Client: The target is an Ig-like domain-containing protein from Streptomyces: MPDRSRHQNLQPSSAADTHQVVQAVSTTVVTGSPSPSVTGEPVTFTATVSAAPPASGTPTGTVTFDFGDGTTPVVLPLTGGTATTGHACTVAAGCPYTVTANYNGDVNYATSSASIIQTVTPGQV

The starting design is a 73-residue minibinder: SLELLKVTANINDEDDTIRFEFRFEDKNGQLLGFTTEIPKERFREYIRPGESEPAAFIRFENEIIDLILRLLQ

A model of the two together, with the target as the first chain:
């Protein structure tokens, strides 16, 4: 029987058929609102990841928010090139704080990041 | 309005990338930082015929700066 039911089809080729993907450039920005904020007030941070020219398209994957105040970084998926999270600075020694959004890349786009210093004022209303 | 303070390009031979860092200051003195990476192979393709590497770096940096400013509007 010339037809081998064994699947050699993969082959080896699928595992051995490696190609190089040269990632396109991405750019990340991050904003926080309100800015400035009051101690303990939740701030909404939005990361936007865009393809840099000449590439076009919408990067996918995840963004890591590091709040720079000793709290655990948060990893969120991009939806339509954006990720949004809330955070409040409740520790005076960590305020003002630097917020960093790190885009973790995908198969098509290299990493990028942005940081801002979030200003926090005393909690008098 | 944002003011560009500094651009740094670091060539990383281990990762085959060039890492660009941009630092801005807003009208209130708030500092903003941005980092983007380009594979070295892609940057070599970005260089135009007859263009020097320093000129290509500046042109690429300016394109990224323009994108950052547009995204922050």
């Amino acid at each position: 029987m010339p037809d081998r039911s064994r699947h050699q089809n993969l082959q080896p080729s699928s595992a051995a058929d490696t190609h190089q993907v040269v990632q396109a450039v991405s750019t990340t920005v991050v904003t926080g609102s309100p800015s400035p904020s009051v101690t303990g007030e939740p701030v909404t941070f939005t990361a936007t990841v865009s393809a840099a020219p000449p590439a076009s398209g919408t990067p996918t994957g995840t963004v890591t928010f590091d709040f720079g105040d000793g709290t655990t970084p948060v990893v969120l998926p991009l939806t339509g090139g954006t990720a949004t999270t809330g955070h409040a600075c409740t520790v005076a020694a960590g305020c003002p704080y630097t917020v960093t959004a790190n885009y973790n890349g995908d198969v098509n786009y290299a990493t990028s990041s942005a940081s801002i210093i979030q200003t926090v004022t005393p909690g008098q209303v | 309005s944002l003011e560009l303070l500094k651009v740094t390009a670091n060539i990383n031979d281990e990762d085959d990338t060039i890492r660009f860092e941009f630092r801005f200051e807003d009208k209130n003195g708030q500092l903003l930082g941005f980092t983007t990476e380009i594979p070295k192979e892609r940057f070599r393709e970005y260089i135009r015929p007859g263009e020097s590497e320093p000129a290509a770096f500046i042109r690429f940096e300016n394109e990224i700066i323009d994108l950052i400013l547009r995204l922050l509007q």

Where does it sit?

Consultant: Its third strand pairs with the target strand carrying Ser113 and Ser115. Side chains from that binder strand and both helices cover a largely nonpolar patch that includes target Val22, Val25, Thr27 and Val29. All structures and binding effects here are computed rather than measured.

Client: Call the best design so far the template. Is the p.Thr36Leu mutant a stronger binder than the starting template?

Consultant: No, it is predicted to be far weaker. Binder Thr36, on the third strand, hydrogen-bonds to the backbone of target Ser26. Leucine has no hydroxyl and rests against target Val25 instead, while binder Glu37 loses its bond to target Thr111. Nonpolar contact seems a poor substitute for those bonds.

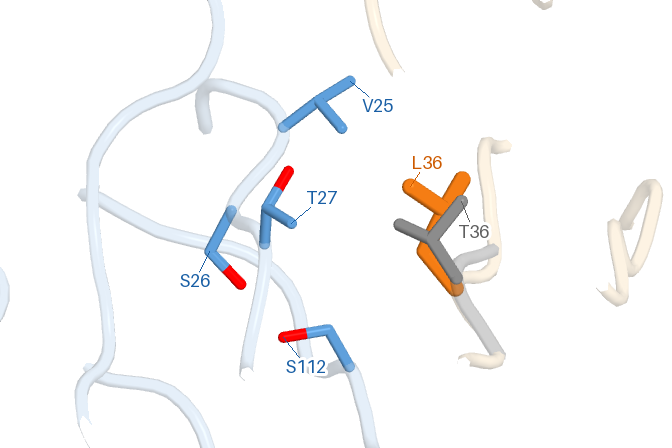
The p.Thr36Leu swap, with the old side chain gray, the new one orange, and target Val25, Ser26, Thr27 and Ser112 blue. Here and below, any dashes link polar atoms that lie close in one sampled model; only those that persist from model to model count as bonds in the text.

Client: Is p.Thr36Ser/p.Phe60Tyr an upgrade?

Consultant: No, a predicted downgrade. Ser36 keeps the bond to target Ser26 and adds one to Thr27. On the binder's second helix, Tyr60 covers target Val25 as phenylalanine does, and also bonds to the backbone of target Pro53. These gains don't explain the decline, and neither swap can be blamed alone.

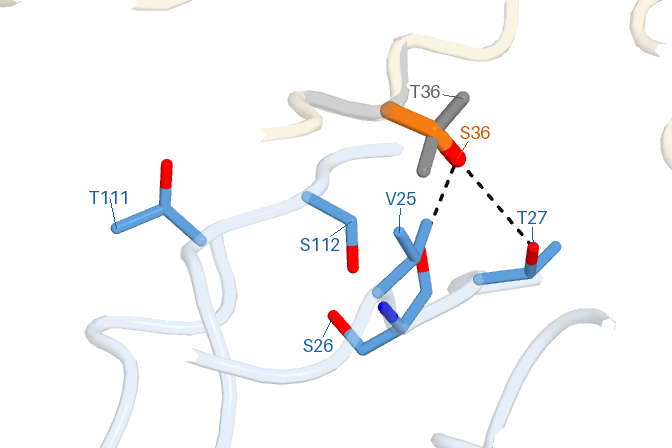
The p.Thr36Ser swap beside target Val25, Ser26 and Thr27.

Client: Does p.Arg42Glu disrupt the binder's association with the target?

Consultant: Yes, modelled association is disrupted. Arg42, on the binder's first helix, lies along target Val22, Gln23 and Ala24, bonding to the backbone of the first two. Glutamate only grazes that loop, probably because it is shorter and cannot donate hydrogen bonds to backbone carbonyls.

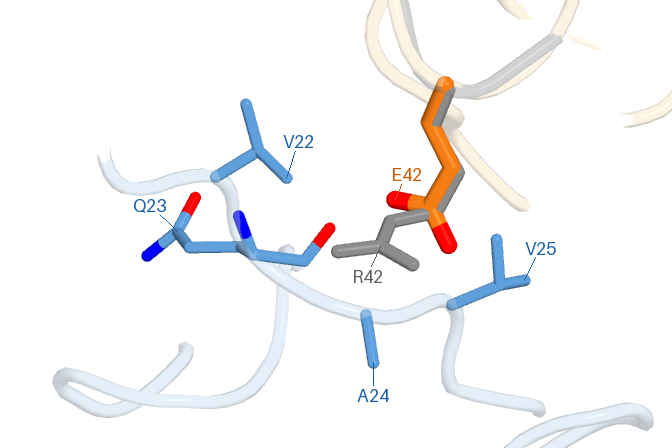
The p.Arg42Glu swap with target Val22 through Val25.

Client: Does p.Leu31Arg/p.Pro39Gln bind more strongly than the template?

Consultant: Yes, it is predicted to be stronger, and it becomes the template. Gln39 keeps proline's contact with target Val22, and its amide adds a bond to the Gln23 backbone. Arg31 largely gives up leucine's contact with target Ile117. Glutamine looks the likelier contributor, but neither swap is isolated. Binder Lys6 and Val7 also engage target Asp3 through Ser5, although similar contacts appear in the previous two mutants.

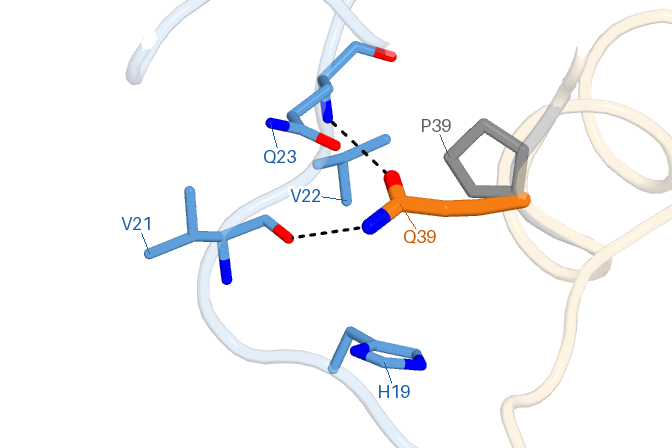
The p.Pro39Gln swap near target Val21, Val22 and Gln23.

Client: Is p.Thr8Asp an upgrade on that?

Consultant: No, more of a sidegrade in the predictions. On the binder's first strand, Thr8 leans on target His7, whereas aspartate hydrogen-bonds to target Ser5. One contact plausibly offsets the other, and the template stays.

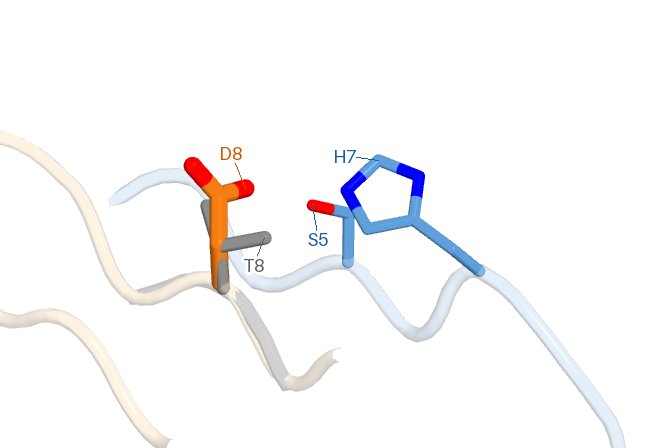
The p.Thr8Asp swap with target Ser5 and His7.

Client: Does p.Ile58Met disrupt association?

Consultant: No, computed association is essentially unaffected, so Ile58 stays. This second-helix residue only brushes target Arg4, and methionine does little more with Arg4 and Arg6. Neither side chain appears to contribute much to the interface.

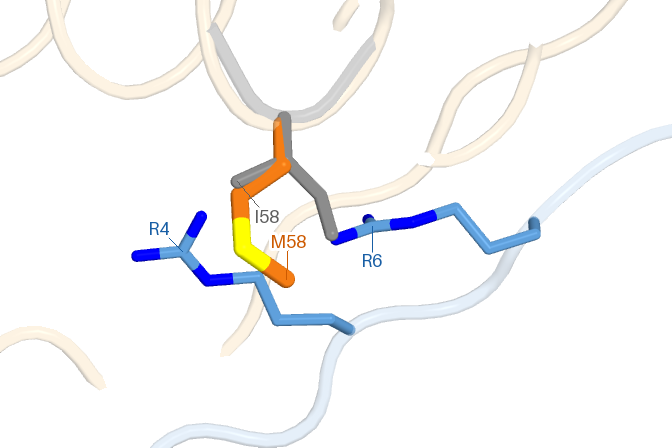
The p.Ile58Met swap near target Arg4 and Arg6.

Client: Is p.Leu4Glu/p.Phe60Leu a stronger binder?

Consultant: No, it is expected to be far weaker. Binder Leu4 sits against target Pro2, while the charged glutamate finds no lasting partner. Leu60 loses the aromatic ring's contact with target Val25 and only skims Pro53. The binder shifts, and its Leu5 and Val7 lose backbone bonds to target Asp3 and Ser5, respectively. Either lost nonpolar contact could be responsible, or both.

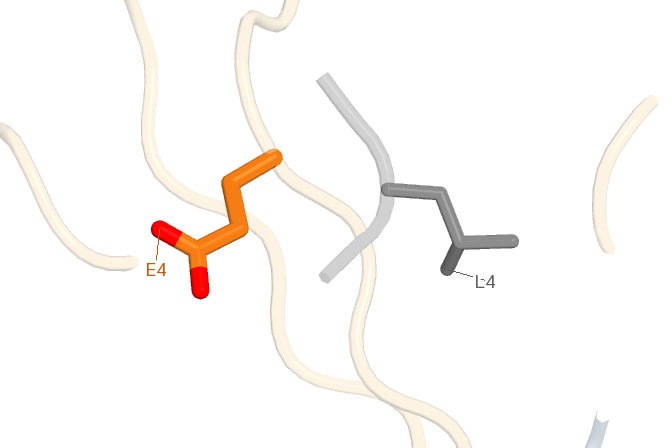
The p.Leu4Glu swap, with no target residue close enough to be drawn.

Client: Is p.Ala9Ser/p.Glu53Val an upgrade?

Consultant: No, a predicted sidegrade, and it isn't kept. Binder Ala9 makes backbone bonds with target Ser5 and His7 and touches Arg6, whereas serine hardly engages that stretch. Val53 meets target Leu10 just as glutamate does. Binder Gln39 gains contact with target Gln23, which may help offset the loosening.

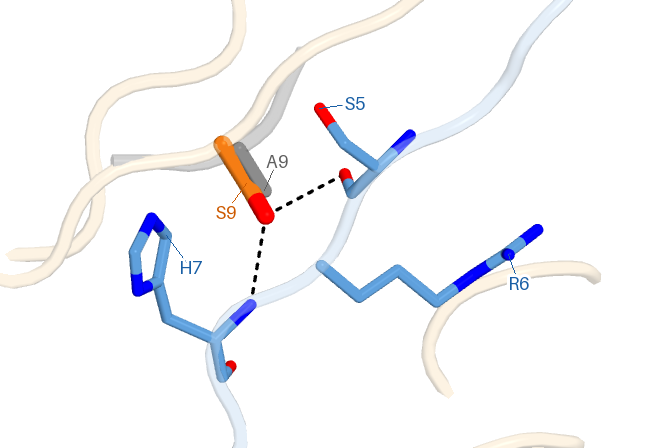
The p.Ala9Ser swap beside target Ser5, Arg6 and His7.

Client: Does p.Ala9Trp/p.Ile64Lys disrupt association?

Consultant: Yes, severely, according to the predictions. Trp9 lies against target His7 but forfeits alanine's backbone bonds. Binder Ile64 only lightly touches target Val25, Thr27 and Ala52; lysine presses on Val25, and binder Phe60 loses its contact there. Binder Gln39 also loses its bond to target Gln23. Bulk in the paired strand or charge beside a nonpolar patch could each be costly.

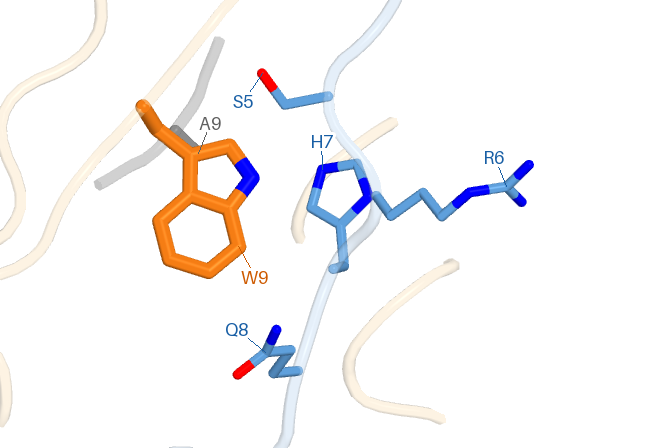
The p.Ala9Trp swap with target Ser5 through Gln8.

Client: Is p.Leu32Ile stronger than the template?

Consultant: No, predicted binding is equivalent, so Leu32 remains. Both isomers rest on target Ile116, suggesting that this contact tolerates either branching pattern. Binder Ala9 loses contacts with target Arg6 and His7 at no evident cost.

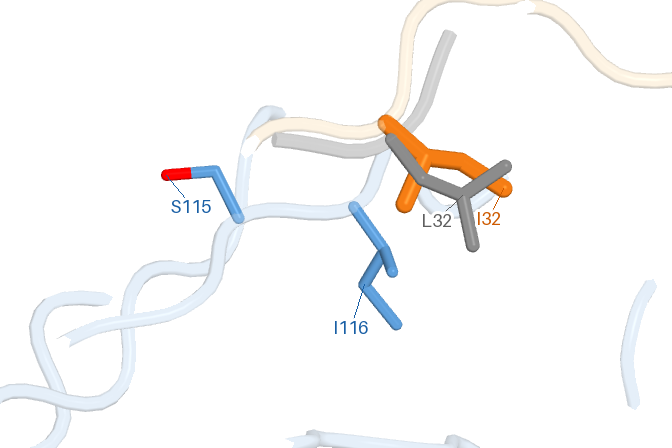
The p.Leu32Ile swap beside target Ser115 and Ile116.

Client: Would p.Ile11Asp/p.Gly33Pro be an upgrade?

Consultant: No, it is modelled as a sidegrade and left behind. Binder Ile11 lies along target Gln8, Asn9 and Leu10. Aspartate covers less of that loop but bonds to the backbone of target His7 and Asn9. Pro33 nestles against target Ser115 and retains glycine's backbone bond there, presumably through its carbonyl, since proline has no amide hydrogen. Elsewhere, binder Glu37 loses its bond to target Thr111, while binder Lys40 and Arg44 gain bonds to the loop, so the changes may cancel.

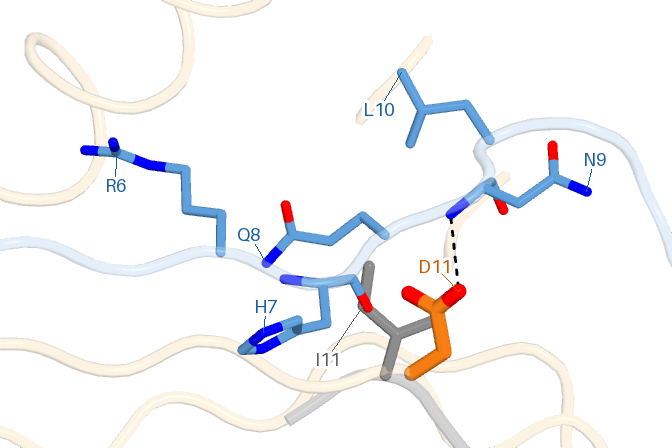
The p.Ile11Asp swap with target His7, Gln8, Asn9 and Leu10.

Client: Does p.Val7Ala/p.Thr36Pro disrupt association?

Consultant: Yes, association is predicted to suffer. Ala7 keeps the backbone bonds to target Asp3 and Ser5 but lacks valine's contact with Arg4. Pro36 has no hydroxyl and loses the bond to target Ser26. Binder Ala9 also comes unpaired from the target. New contacts along the third strand apparently don't compensate, though the share of each swap is unclear.

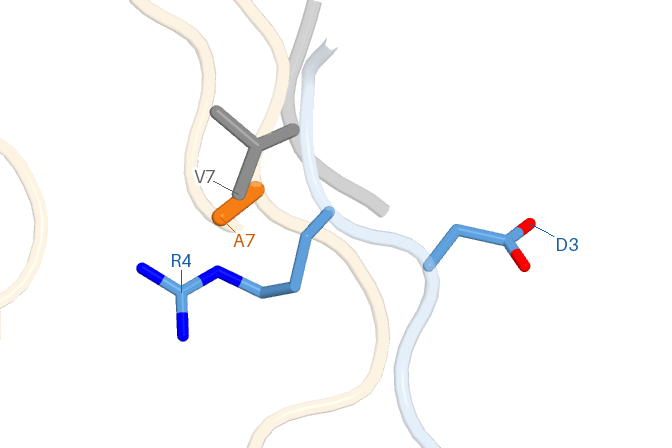
The p.Val7Ala swap beside target Asp3 and Arg4.

Client: Is p.Glu41Arg/p.Arg44His a stronger binder?

Consultant: No, its computed binding is equivalent, and the template stands. Binder residue 41 only grazes target Val22 with either charge. His44 loses arginine's bond to the backbone of target Gln11, and binder Lys40 and Phe43 come away from target Leu10. These first-helix contacts seem dispensable here.

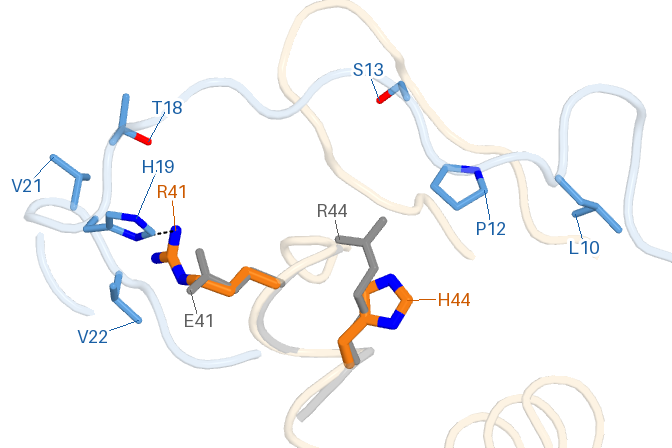
The p.Glu41Arg/p.Arg44His swaps, with target residues including Leu10, His19 and Val22.

Client: Is p.Val7Asp an upgrade?

Consultant: No, a downgrade in the predictions. Aspartate loses both valine's contact with target Arg4 and its backbone pairing with Asp3 and Ser5. Neighbouring binder residues Lys6 and Ala9 lose contacts too. An acid near arginine might look attractive, but no salt bridge appears at this position. Aspartate favors strands much less than valine does, which may explain the fraying.

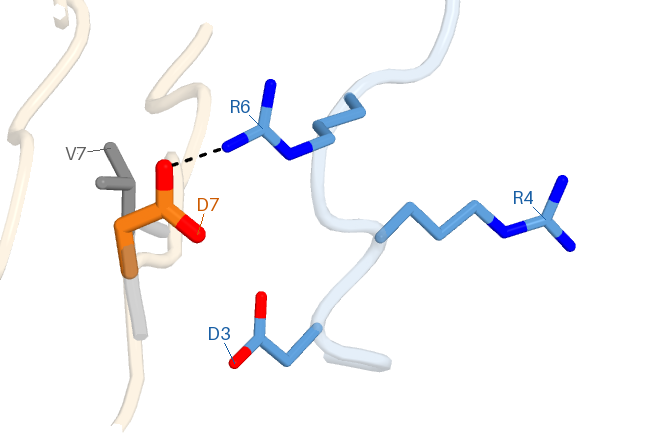
The p.Val7Asp swap with target Asp3, Arg4 and Arg6.

Client: Does p.Arg42Tyr disrupt association?

Consultant: No, predicted association is promoted, and this mutant becomes the template. Tyrosine gives up arginine's bond to the backbone of target Gln23 but spreads across Val22, Ala24 and Val25. Binder Gln39 adds a bond to target Gln23, and binder Glu41 settles against target Val22. Covering this nonpolar surface seems to be what matters: glutamate hardly reaches it, arginine covers part, and the aromatic ring extends to Val25.

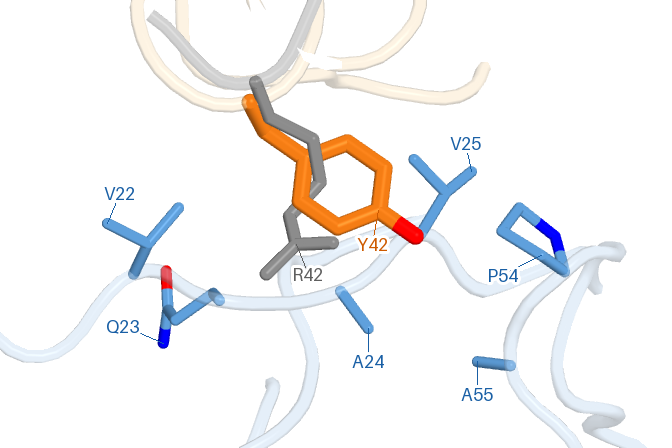
The p.Arg42Tyr swap beside target Val22, Gln23, Ala24 and Val25.

Client: Is p.Thr36Leu/p.Glu37Asn stronger than this template?

Consultant: No, it is predicted to be far weaker. In the template, Thr36 and Glu37 bond to target Ser26 and Thr111. The mutant cannot be placed reliably on the target, so its contacts are unknown. Leucine alone is already very costly in the starting design, making it the likely cause, while asparagine's part remains unresolved.

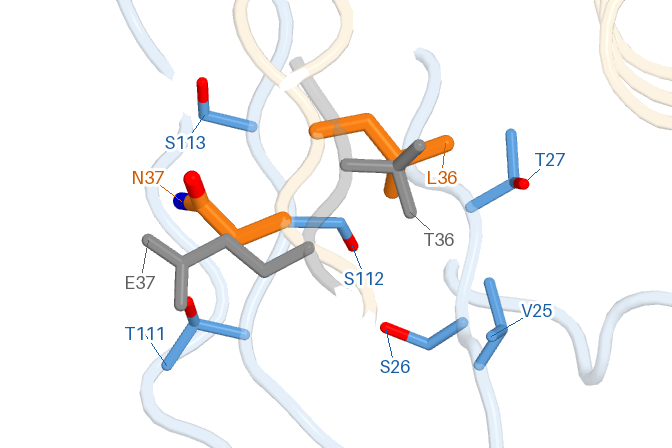
The p.Thr36Leu/p.Glu37Asn swaps laid onto the template's pose, near target Ser26, Thr27 and Thr111.

Client: Which design comes out best overall?

Consultant: The one carrying p.Leu31Arg/p.Pro39Gln/p.Arg42Tyr, which has a confidently modelled interface and is predicted to bind better than the start: SLELLKVTANINDEDDTIRFEFRFEDKNGQRLGFTTEIQKEYFREYIRPGESEPAAFIRFENEIIDLILRLLQ

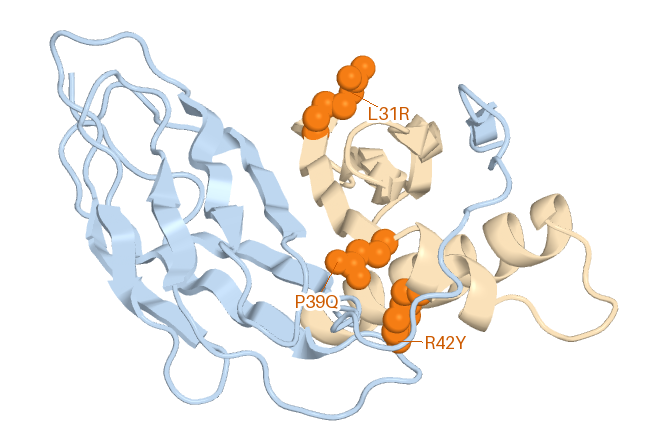
The whole final complex, with the target pale blue, the binder pale orange, and the side chains changed by p.Leu31Arg/p.Pro39Gln/p.Arg42Tyr as orange spheres.

Client: So what does this target want from a binder?

Consultant: The predictions favor backbone pairing in two places: binder Leu5 and Val7 with target Asp3 and Ser5, and binder Gly33 and Thr35 with target Ser115 and Ser113. Position 7 suits a strand-forming side chain such as valine. Position 36 does best with threonine, whose hydroxyl reaches the target backbone. Every mutant replacing it fares worse, although only leucine is seen alone.

They also favor nonpolar cover from target Val22 to Val25, supplied by binder Ile38 and aromatic rings at 42 and 60, with Gln39 hydrogen-bonding alongside. The evidence is cleanest for Tyr42, since positions 39 and 60 change only in pairs. Binder Phe34, Leu71 and Leu72 cover target Val29, though no swap tests them.

Binder positions 8, 32 and 58 tolerate their swaps without benefit. The predictions argue against acids at 7 or 42 and leucine at 36. With less certainty about which swap is responsible, they also discourage charge at 4 or 64, bulk at 9, and removing the ring at 60.